A valine at the end of a leucine-rich helix marked the middle of the site on this target, a DUF3828 domain-containing protein from Lewinellaceae. The starting design, a 74-residue minibinder, laid its second and third helices around it. All the structures and outcomes here were computed, with the effects assessed at the predicted interface, and none was measured.

Target sequence: MRSIVYFFLLGAFAAVYACSSEAETPEQFVDRLIPILQEKNEDLLFETFVSKQELRDLLELVVPPDLPAHQLDTRVEELWKAALEDKGNMMRRFLRAGVSDWNLATVDSISKRQAPQTAYDGTPLKSEELELADITIHFTYQGEKKTMTINCLQIHQGPWKMANYPEMEEAD

Starting design: MEAEEAIEELEEALERLGGMGFPLFVIAAVLRLLEILEEIKKEGPEDAKKIARKLWEAMFERLMEFPRRRRRRR

This is the structural model for those sequences.
Amino acid sequence: MRSIVYFFLLGAFAAVYACSSEAETPEQFVDRLIPILQEKNEDLLFETFVSKQELRDLLELVVPPDLPAHQLDTRVEELWKAALEDKGNMMRRFLRAGVSDWNLATVDSISKRQAPQTAYDGTPLKSEELELADITIHFTYQGEKKTMTINCLQIHQGPWKMANYPEMEEAD
Amino acid sequence: MEAEEAIEELEEALERLGGMGFPLFVIAAVLRLLEILEEIKKEGPEDAKKIARKLWEAMFERLMEFPRRRRRRR
């Protein structure tokens, strides 16, 4: 009995540890995104975009070597304040082109296409810590098949984050 | 490459990106600046250092204008 209990506890701990140390999959990202859209939760939707810390990490790639850390922090705060001003418009971008209520949508499949490391302007992406991908949600909305494609990024085994507003393809 | 030329190249690239969402605009701006700095470093590391501050300030000014520009266009 004690050996079975230890074995079960070790198995449960290993599973939890593995989940917390593994990179989020596209399926896991979509699983947390869809309820946010269904509930129209603007605060949680905003959290699916690049965070303040991720913004700082990106800016550090190009900071002049003689810039004091305090000045970098001030600049990050300024950019983040500007991002917060745009926060209230994000949900409307997901409620477009005949999708006004995500409770009427059924996810059919999820696909990922790894974006070329040169996708933004044809130049190679230099960071080994950054993955860019297009995550496509194939769904049925009120009997019509649709797709939603989101440019996403993942920084070193972190959660998938949206790097752009969605592009929705209409069923013809 | 001269500092003015590098700044103009950066600003033209950022103007073409102006229709993007805010997170993508920041990412693309950073990646473009990295490309310009790497190109300048091929001519000499000291040249890159001399103009890096100017490029940083030019990029940052454009990033700060992005959300406000959308409001003014309404």

That valine was V62. To one side lay the target's loop from V63 to L67, and to the other a hydrophobic surface running past L58 toward A163 and N164. A further helix presented R75, L79 and A82.

The run began with L33E, in the binder's second helix, where the leucine had rested against the target's V62. The edited binder was predicted to bind far less avidly than the starting design, and it had no reliable docked position. A carboxylate beside a valine gives up water without finding a polar partner, which probably explained the loss. The starting design remained the running best.

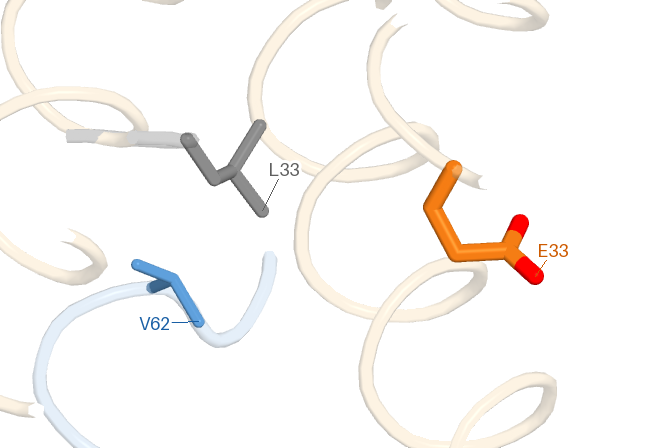
L33E beside the target's V62, overlaid on the earlier pose, with the old side chain gray, the new one orange and target residues blue. These views use one predicted model apiece and draw its polar contacts as dashes; only those that persist from model to model count as bonds in the text.

Round two combined G21F, A28N and W56M. The binder's G21, in a loop, had grazed the target's N164 and Y165, and A28 had no lasting contact. W56, in the third helix, had lain across the target's L59, V62, V63, P64, L67 and L72. Modelled binding moved sharply downward, with no convincing pose. A flexible methionine would hardly cover the same ground as an indole, though the other edits could have contributed.

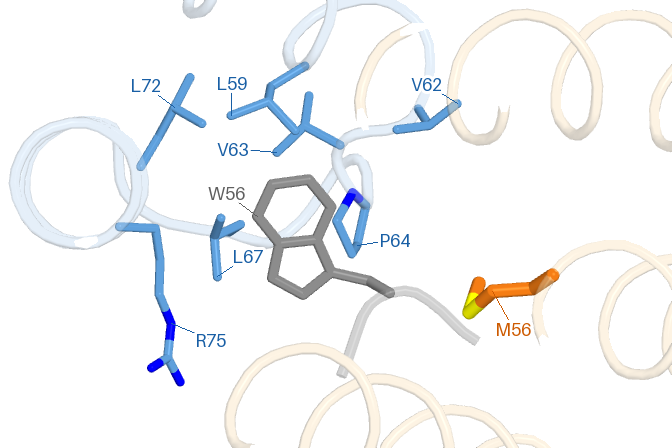
W56M on the earlier pose, among the target's L59, V62, V63, P64, L67 and L72.

Next came P23F, L34K and F60I. The proline had touched the target's F49, V50 and A163, the leucine L61 and V62, and the phenylalanine R75 and L79. The predicted outcome was a large loss of affinity, and the binder could not be placed with confidence. Extra bulk, a charge on a greasy patch and a missing ring were all plausible causes.

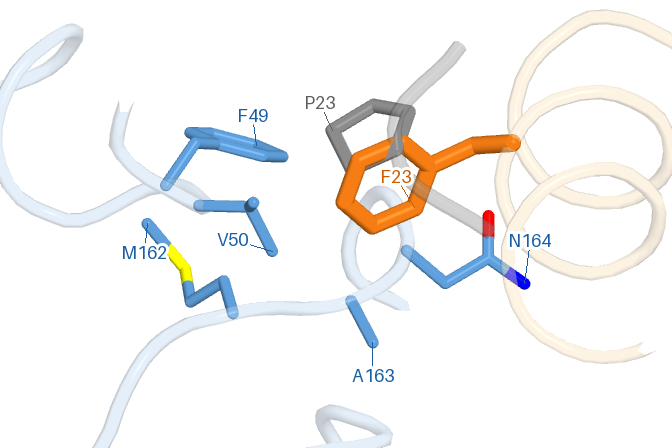
P23F on the earlier pose, near the target's F49, V50 and A163.

Round four made E35Q, F60N and P67M. The binder's E35 had no regular partner, while F60 had met the target's R75 and L79, and P67 had sat on A82. Swapped into the running best, these edits badly impaired predicted binding and left the pose uncertain. I would suspect the asparagine, a small polar replacement for a ring lying on leucine, but it was not tested alone.

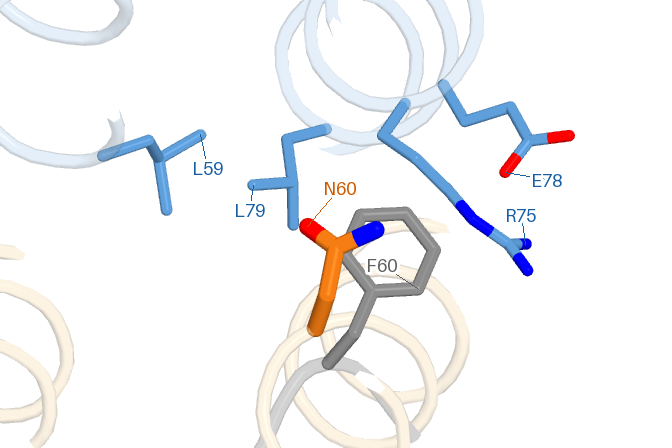
F60N on the earlier pose, with the target's L59, R75, E78 and L79.

V26A then shortened a second-helix side chain that had leaned on the target's L55. The prediction was for a much worse binder, with no dependable pose. Only two methyl groups had gone, so the valine seemed to fill a space that alanine could not.

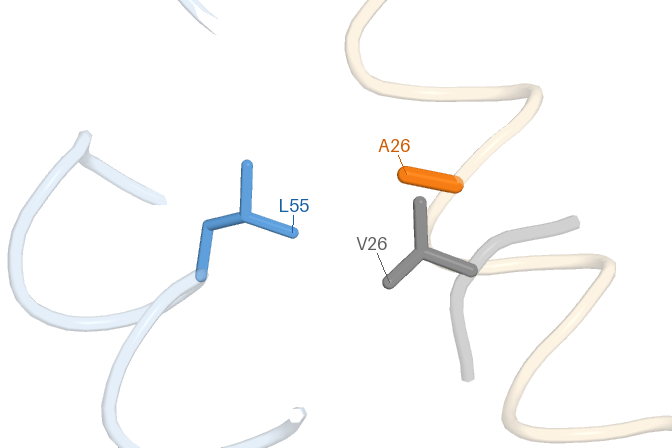
V26A next to the target's L55.

Round six tried L33Q, again replacing the leucine that touched the target's V62. Relative to the running best, it greatly weakened the modelled association, and no clear docking emerged. Glutamine is neutral, so charge alone could not account for both results at this position. The likelier requirement was a nonpolar surface against the valine.

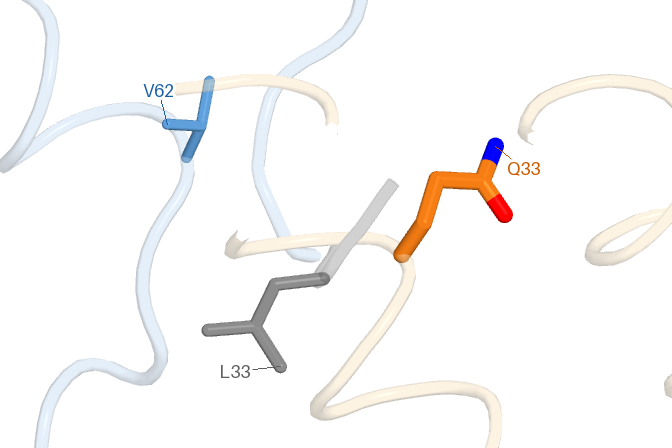
L33Q next to the target's V62.

G21Y followed, at the loop glycine that had brushed the target's N164 and Y165. This binder was expected to bind far less avidly than the running best, and its placement was unresolved. Glycine may have suited the spot by taking little room or by allowing an unusual backbone turn. The same problem could have affected the phenylalanine in round two.

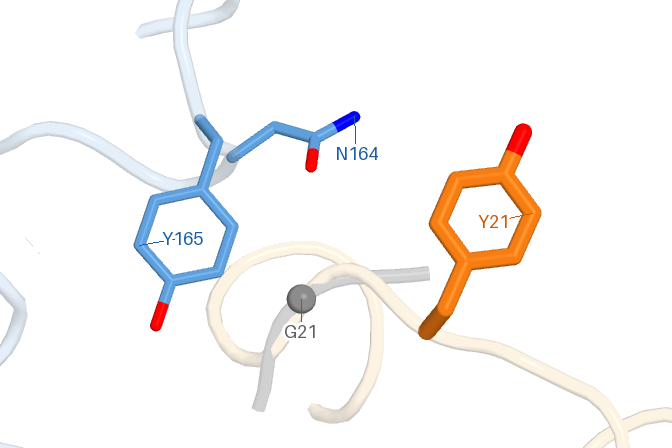
G21Y on the earlier pose, beside the target's N164 and Y165.

Round eight brought together K41E, F60I and M64L. The lysine had no steady contact, the phenylalanine had touched the target's R75 and L79, and the methionine had touched E78 and L79. Computed binding fell steeply, without a trustworthy pose. Every variant lacking the F60 ring had so far fared badly, which suggested that it mattered, although it had always changed in company.

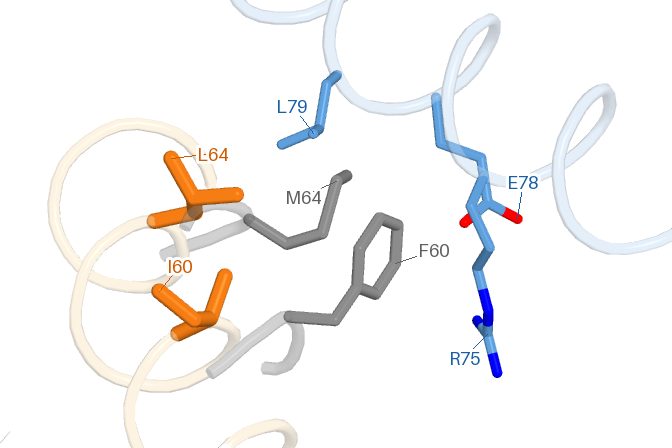
F60I and M64L on the earlier pose, facing the target's R75, E78 and L79.

K49D reversed a charge in the third helix, at a lysine with no lasting target contact. The prediction was a gain of affinity, and this design became the running best. The aspartate had no steady partner either, but the binder's L37 now reached the target's V62. The contacts did not explain how the edit brought that about; a small resettling of the helices was one possibility.

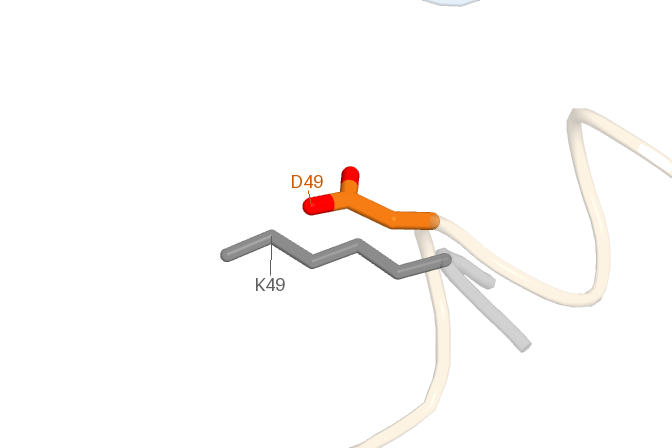
K49D, with no target residue near enough to be drawn.

On that background, round ten made F22A, P23N and R53N. The binder's F22 had covered the target's L79, A82 and A83, with a backbone hydrogen bond to D86, and P23 now lay on M90. R53 had touched P64 and formed a salt bridge with D66. Together the edits severely impaired modelled binding, and no credible pose remained. Stripping nonpolar surface from the start of the second helix while removing a salt bridge was probably too much.

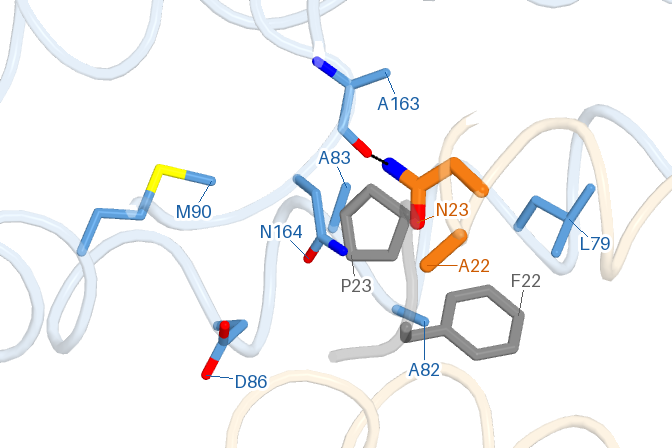
F22A and P23N, with the target's L79, A82, A83, D86, M90 and A163.

Round eleven combined R32K, R53Y and M64L. R32 had no regular target contact, R53 had engaged the target's P64 and D66, and M64 had lain against E78 and L79. The result was predicted to be a much better binder, and all three edits were carried forward with K49D.

The tyrosine gave up the salt bridge, but it packed against the target's P64 and L67 and hydrogen-bonded to Q71. L64 kept only E78, and K32 stayed out of the interface. Elsewhere the binder's G21 gained a backbone hydrogen bond to N164, F22 packed on D86 and P23 on A163, while L24 lost Y165 and I27 lost A163. An aromatic ring against proline, tipped with a hydroxyl, made Y53 an attractive explanation, though no variant isolated it.

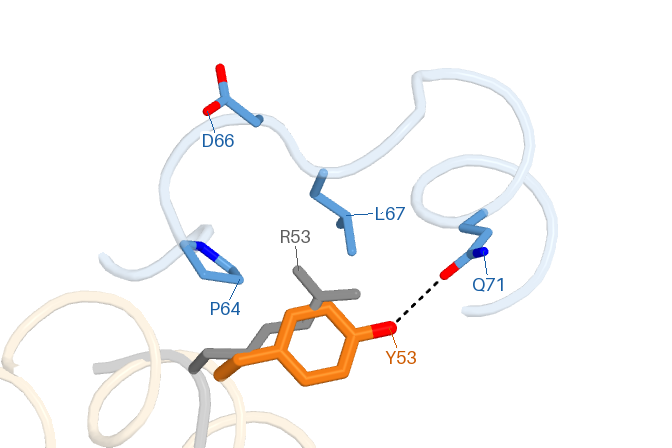
R53Y among the target's P64, D66, L67 and Q71.

L37W, W56F and R70M came next. The leucine had touched the target's V62, and the tryptophan had spanned the patch from L59 to L72. The arginine had formed a salt bridge with D86 and both stacked on and hydrogen-bonded to Y165. Relative to the running best, the predicted association weakened greatly. Neither W37 nor M70 held a contact, and F56 reached R75 but let go of L59 and L72. The binder's Y53 also lost its bond to Q71. Thinner packing and lost polar anchors probably both counted.

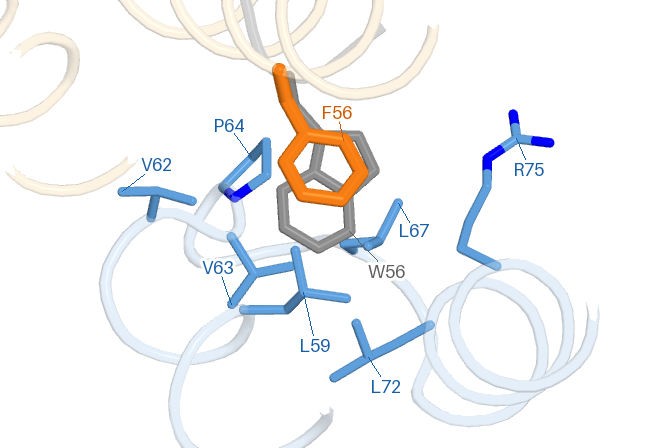
W56F with the target's L59, V62, V63, P64, L67, L72 and R75.

Round thirteen made R16F, L17S and L24E. Only L24 had engaged the target, packing on L132, N151, A163 and N164 and forming a backbone-to-backbone hydrogen bond with A163. This variant was expected to bind less avidly than the running best. The glutamate kept that bond and added one to N164, but lost L132 and N151, and the binder's Y53 no longer bonded to Q71. The new hydrogen bond apparently did not repay the lost packing, though the other two edits may have disturbed the binder's fold.

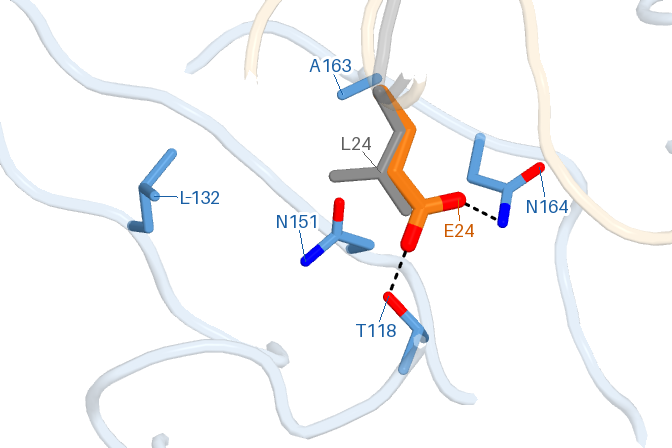
L24E near the target's L132, N151, A163 and N164.

Then came R16L, D49F and Y53W. R16 had no target partner, D49 by now touched the target's P65, and Y53 had contacted P64, L67 and Q71. Modelled binding moved far downward. F49 of the binder still met P65, and W53 packed on P64, D66 and L67 but made no bond to Q71. Farther off, the binder's G21 lost its bond to N164 and P23 left V50 and A163, hinting that bulk at one end had loosened the other.

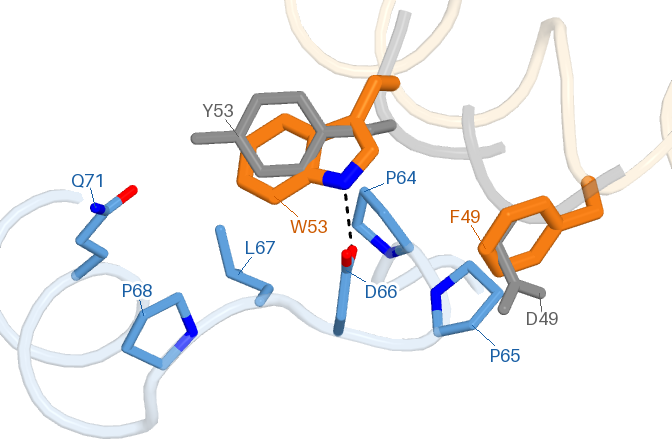
Y53W and D49F along the target's P64, P65, D66 and L67, with Q71 also drawn.

Round fifteen tried G21I, F22H and F60D. The glycine's backbone had bonded to the target's N164, F22 had covered L79, A82, A83 and D86, and F60 had lain on L59 and R75. The predicted outcome was a large loss of affinity, with a shifted pose. I21 found D86, M90 and Y165, H22 retained only L79, bonding to its backbone, and D60 formed a salt bridge with R75. The binder's L24 lost its backbone bond to A163. These new contacts seemed a poor exchange for two aromatic rings and the original seating.

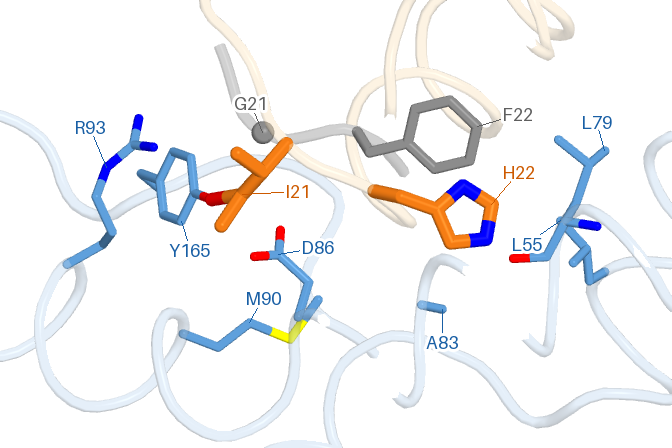
F22H and G21I, with the target's L79, A83, D86, M90 and Y165.

V30L, L34R and E57S followed. The valine had nestled among the target's L58, L61 and V62, the leucine had touched L61 and V62, and the glutamate had paired with R75. Put into the running best, the edits strongly impaired computed binding, and the docking became unreliable. As with lysine in round three, a charge at position 34 faced hydrophobic side chains, but crowding at 30 or the missing salt bridge could also have been responsible.

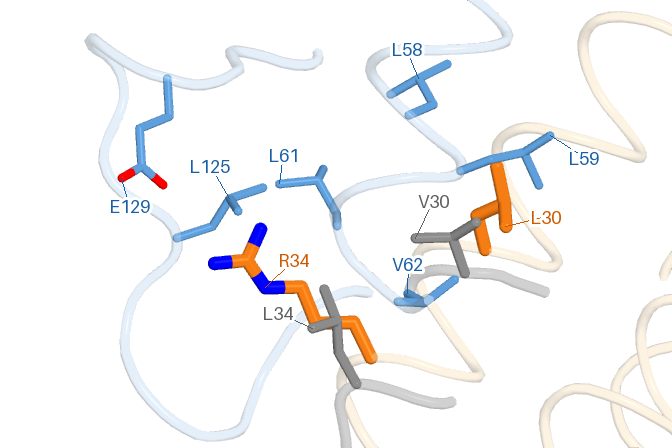
L34R and V30L, facing the target's L58, L61 and V62.

Round seventeen made L34Y, L63S and P67G, at residues that had touched, respectively, the target's L61 and V62, its L79 and its A82. The prediction was for a much worse binder. The tyrosine kept both partners, whereas S63 and G67 held none. The binder's I27 picked up V50 and A163, but P23 lost them and G21 lost its bond to N164. Reduced packing along the third helix seemed the likelier cause, although the tyrosine could not be cleared.

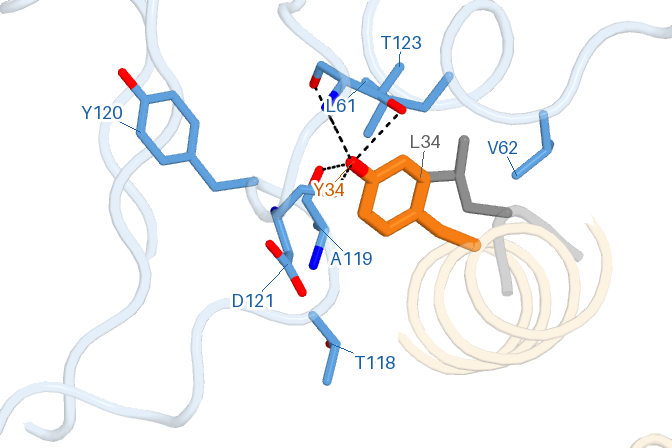
L34Y with the target's L61, V62 and Y120.

G21I, W56I and F66K were then made together. G21 had bonded to the target's N164, W56 had covered the patch around V62 and P64, and F66 had only skimmed D86. Relative to the running best, the modelled association weakened greatly, and no firm pose was found. Bulk at 21 and a smaller side chain at 56 had each accompanied earlier losses, and either might have sufficed.

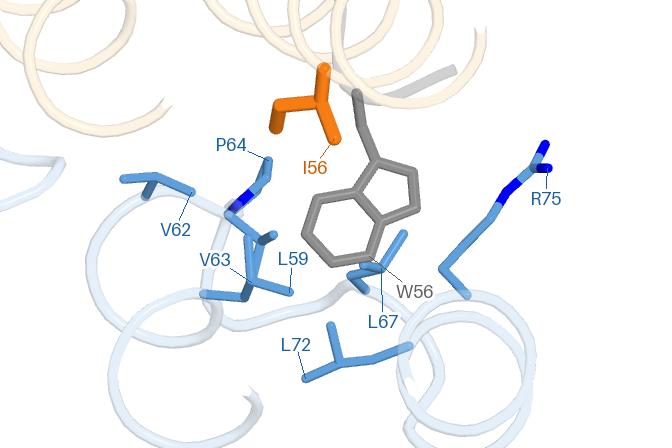
W56I on the earlier pose, among the target's L59, V62, V63, P64, L67 and L72.

The best design overall was the one from round eleven, carrying R32K, K49D, R53Y and M64L. It was predicted to bind far better than the start, with a confidently modelled interface.

Final design: MEAEEAIEELEEALERLGGMGFPLFVIAAVLKLLEILEEIKKEGPEDADKIAYKLWEAMFERLLEFPRRRRRRR

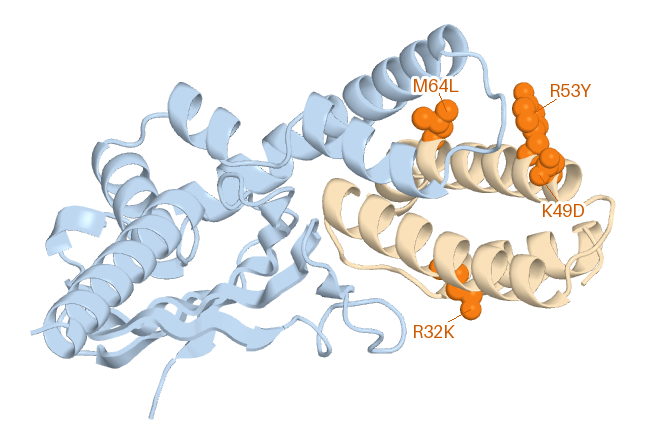
The final complex, with the target pale blue, the binder pale orange and the side chains that differ from the start as orange spheres.

The predictions favored a continuous nonpolar face around the target's L55, L58, L61 and V62, supplied by the binder's V26, I27, V30, L33, L34 and L37. Single edits gave the firmest lessons: keep position 33 hydrophobic, avoid shrinking V26, and avoid a large side chain at G21. Aspartate was preferred to lysine at 49, for reasons that stayed unclear.

The combined edits suggested, less directly, that the target favored tryptophan at 56 and tyrosine at 53 against its P64 loop, phenylalanines at 22 and 60, and nonpolar side chains at 23, 24, 63 and 67. Polar contacts bordered that core, with the binder's E57, R70 and R71 pairing with the target's R75, D86 and E85, and the backbone at 21 and 24 bonding to N164 and A163. Variants that put charge on the hydrophobic face, or traded its packing for a new hydrogen bond or salt bridge, were consistently predicted to bind worse.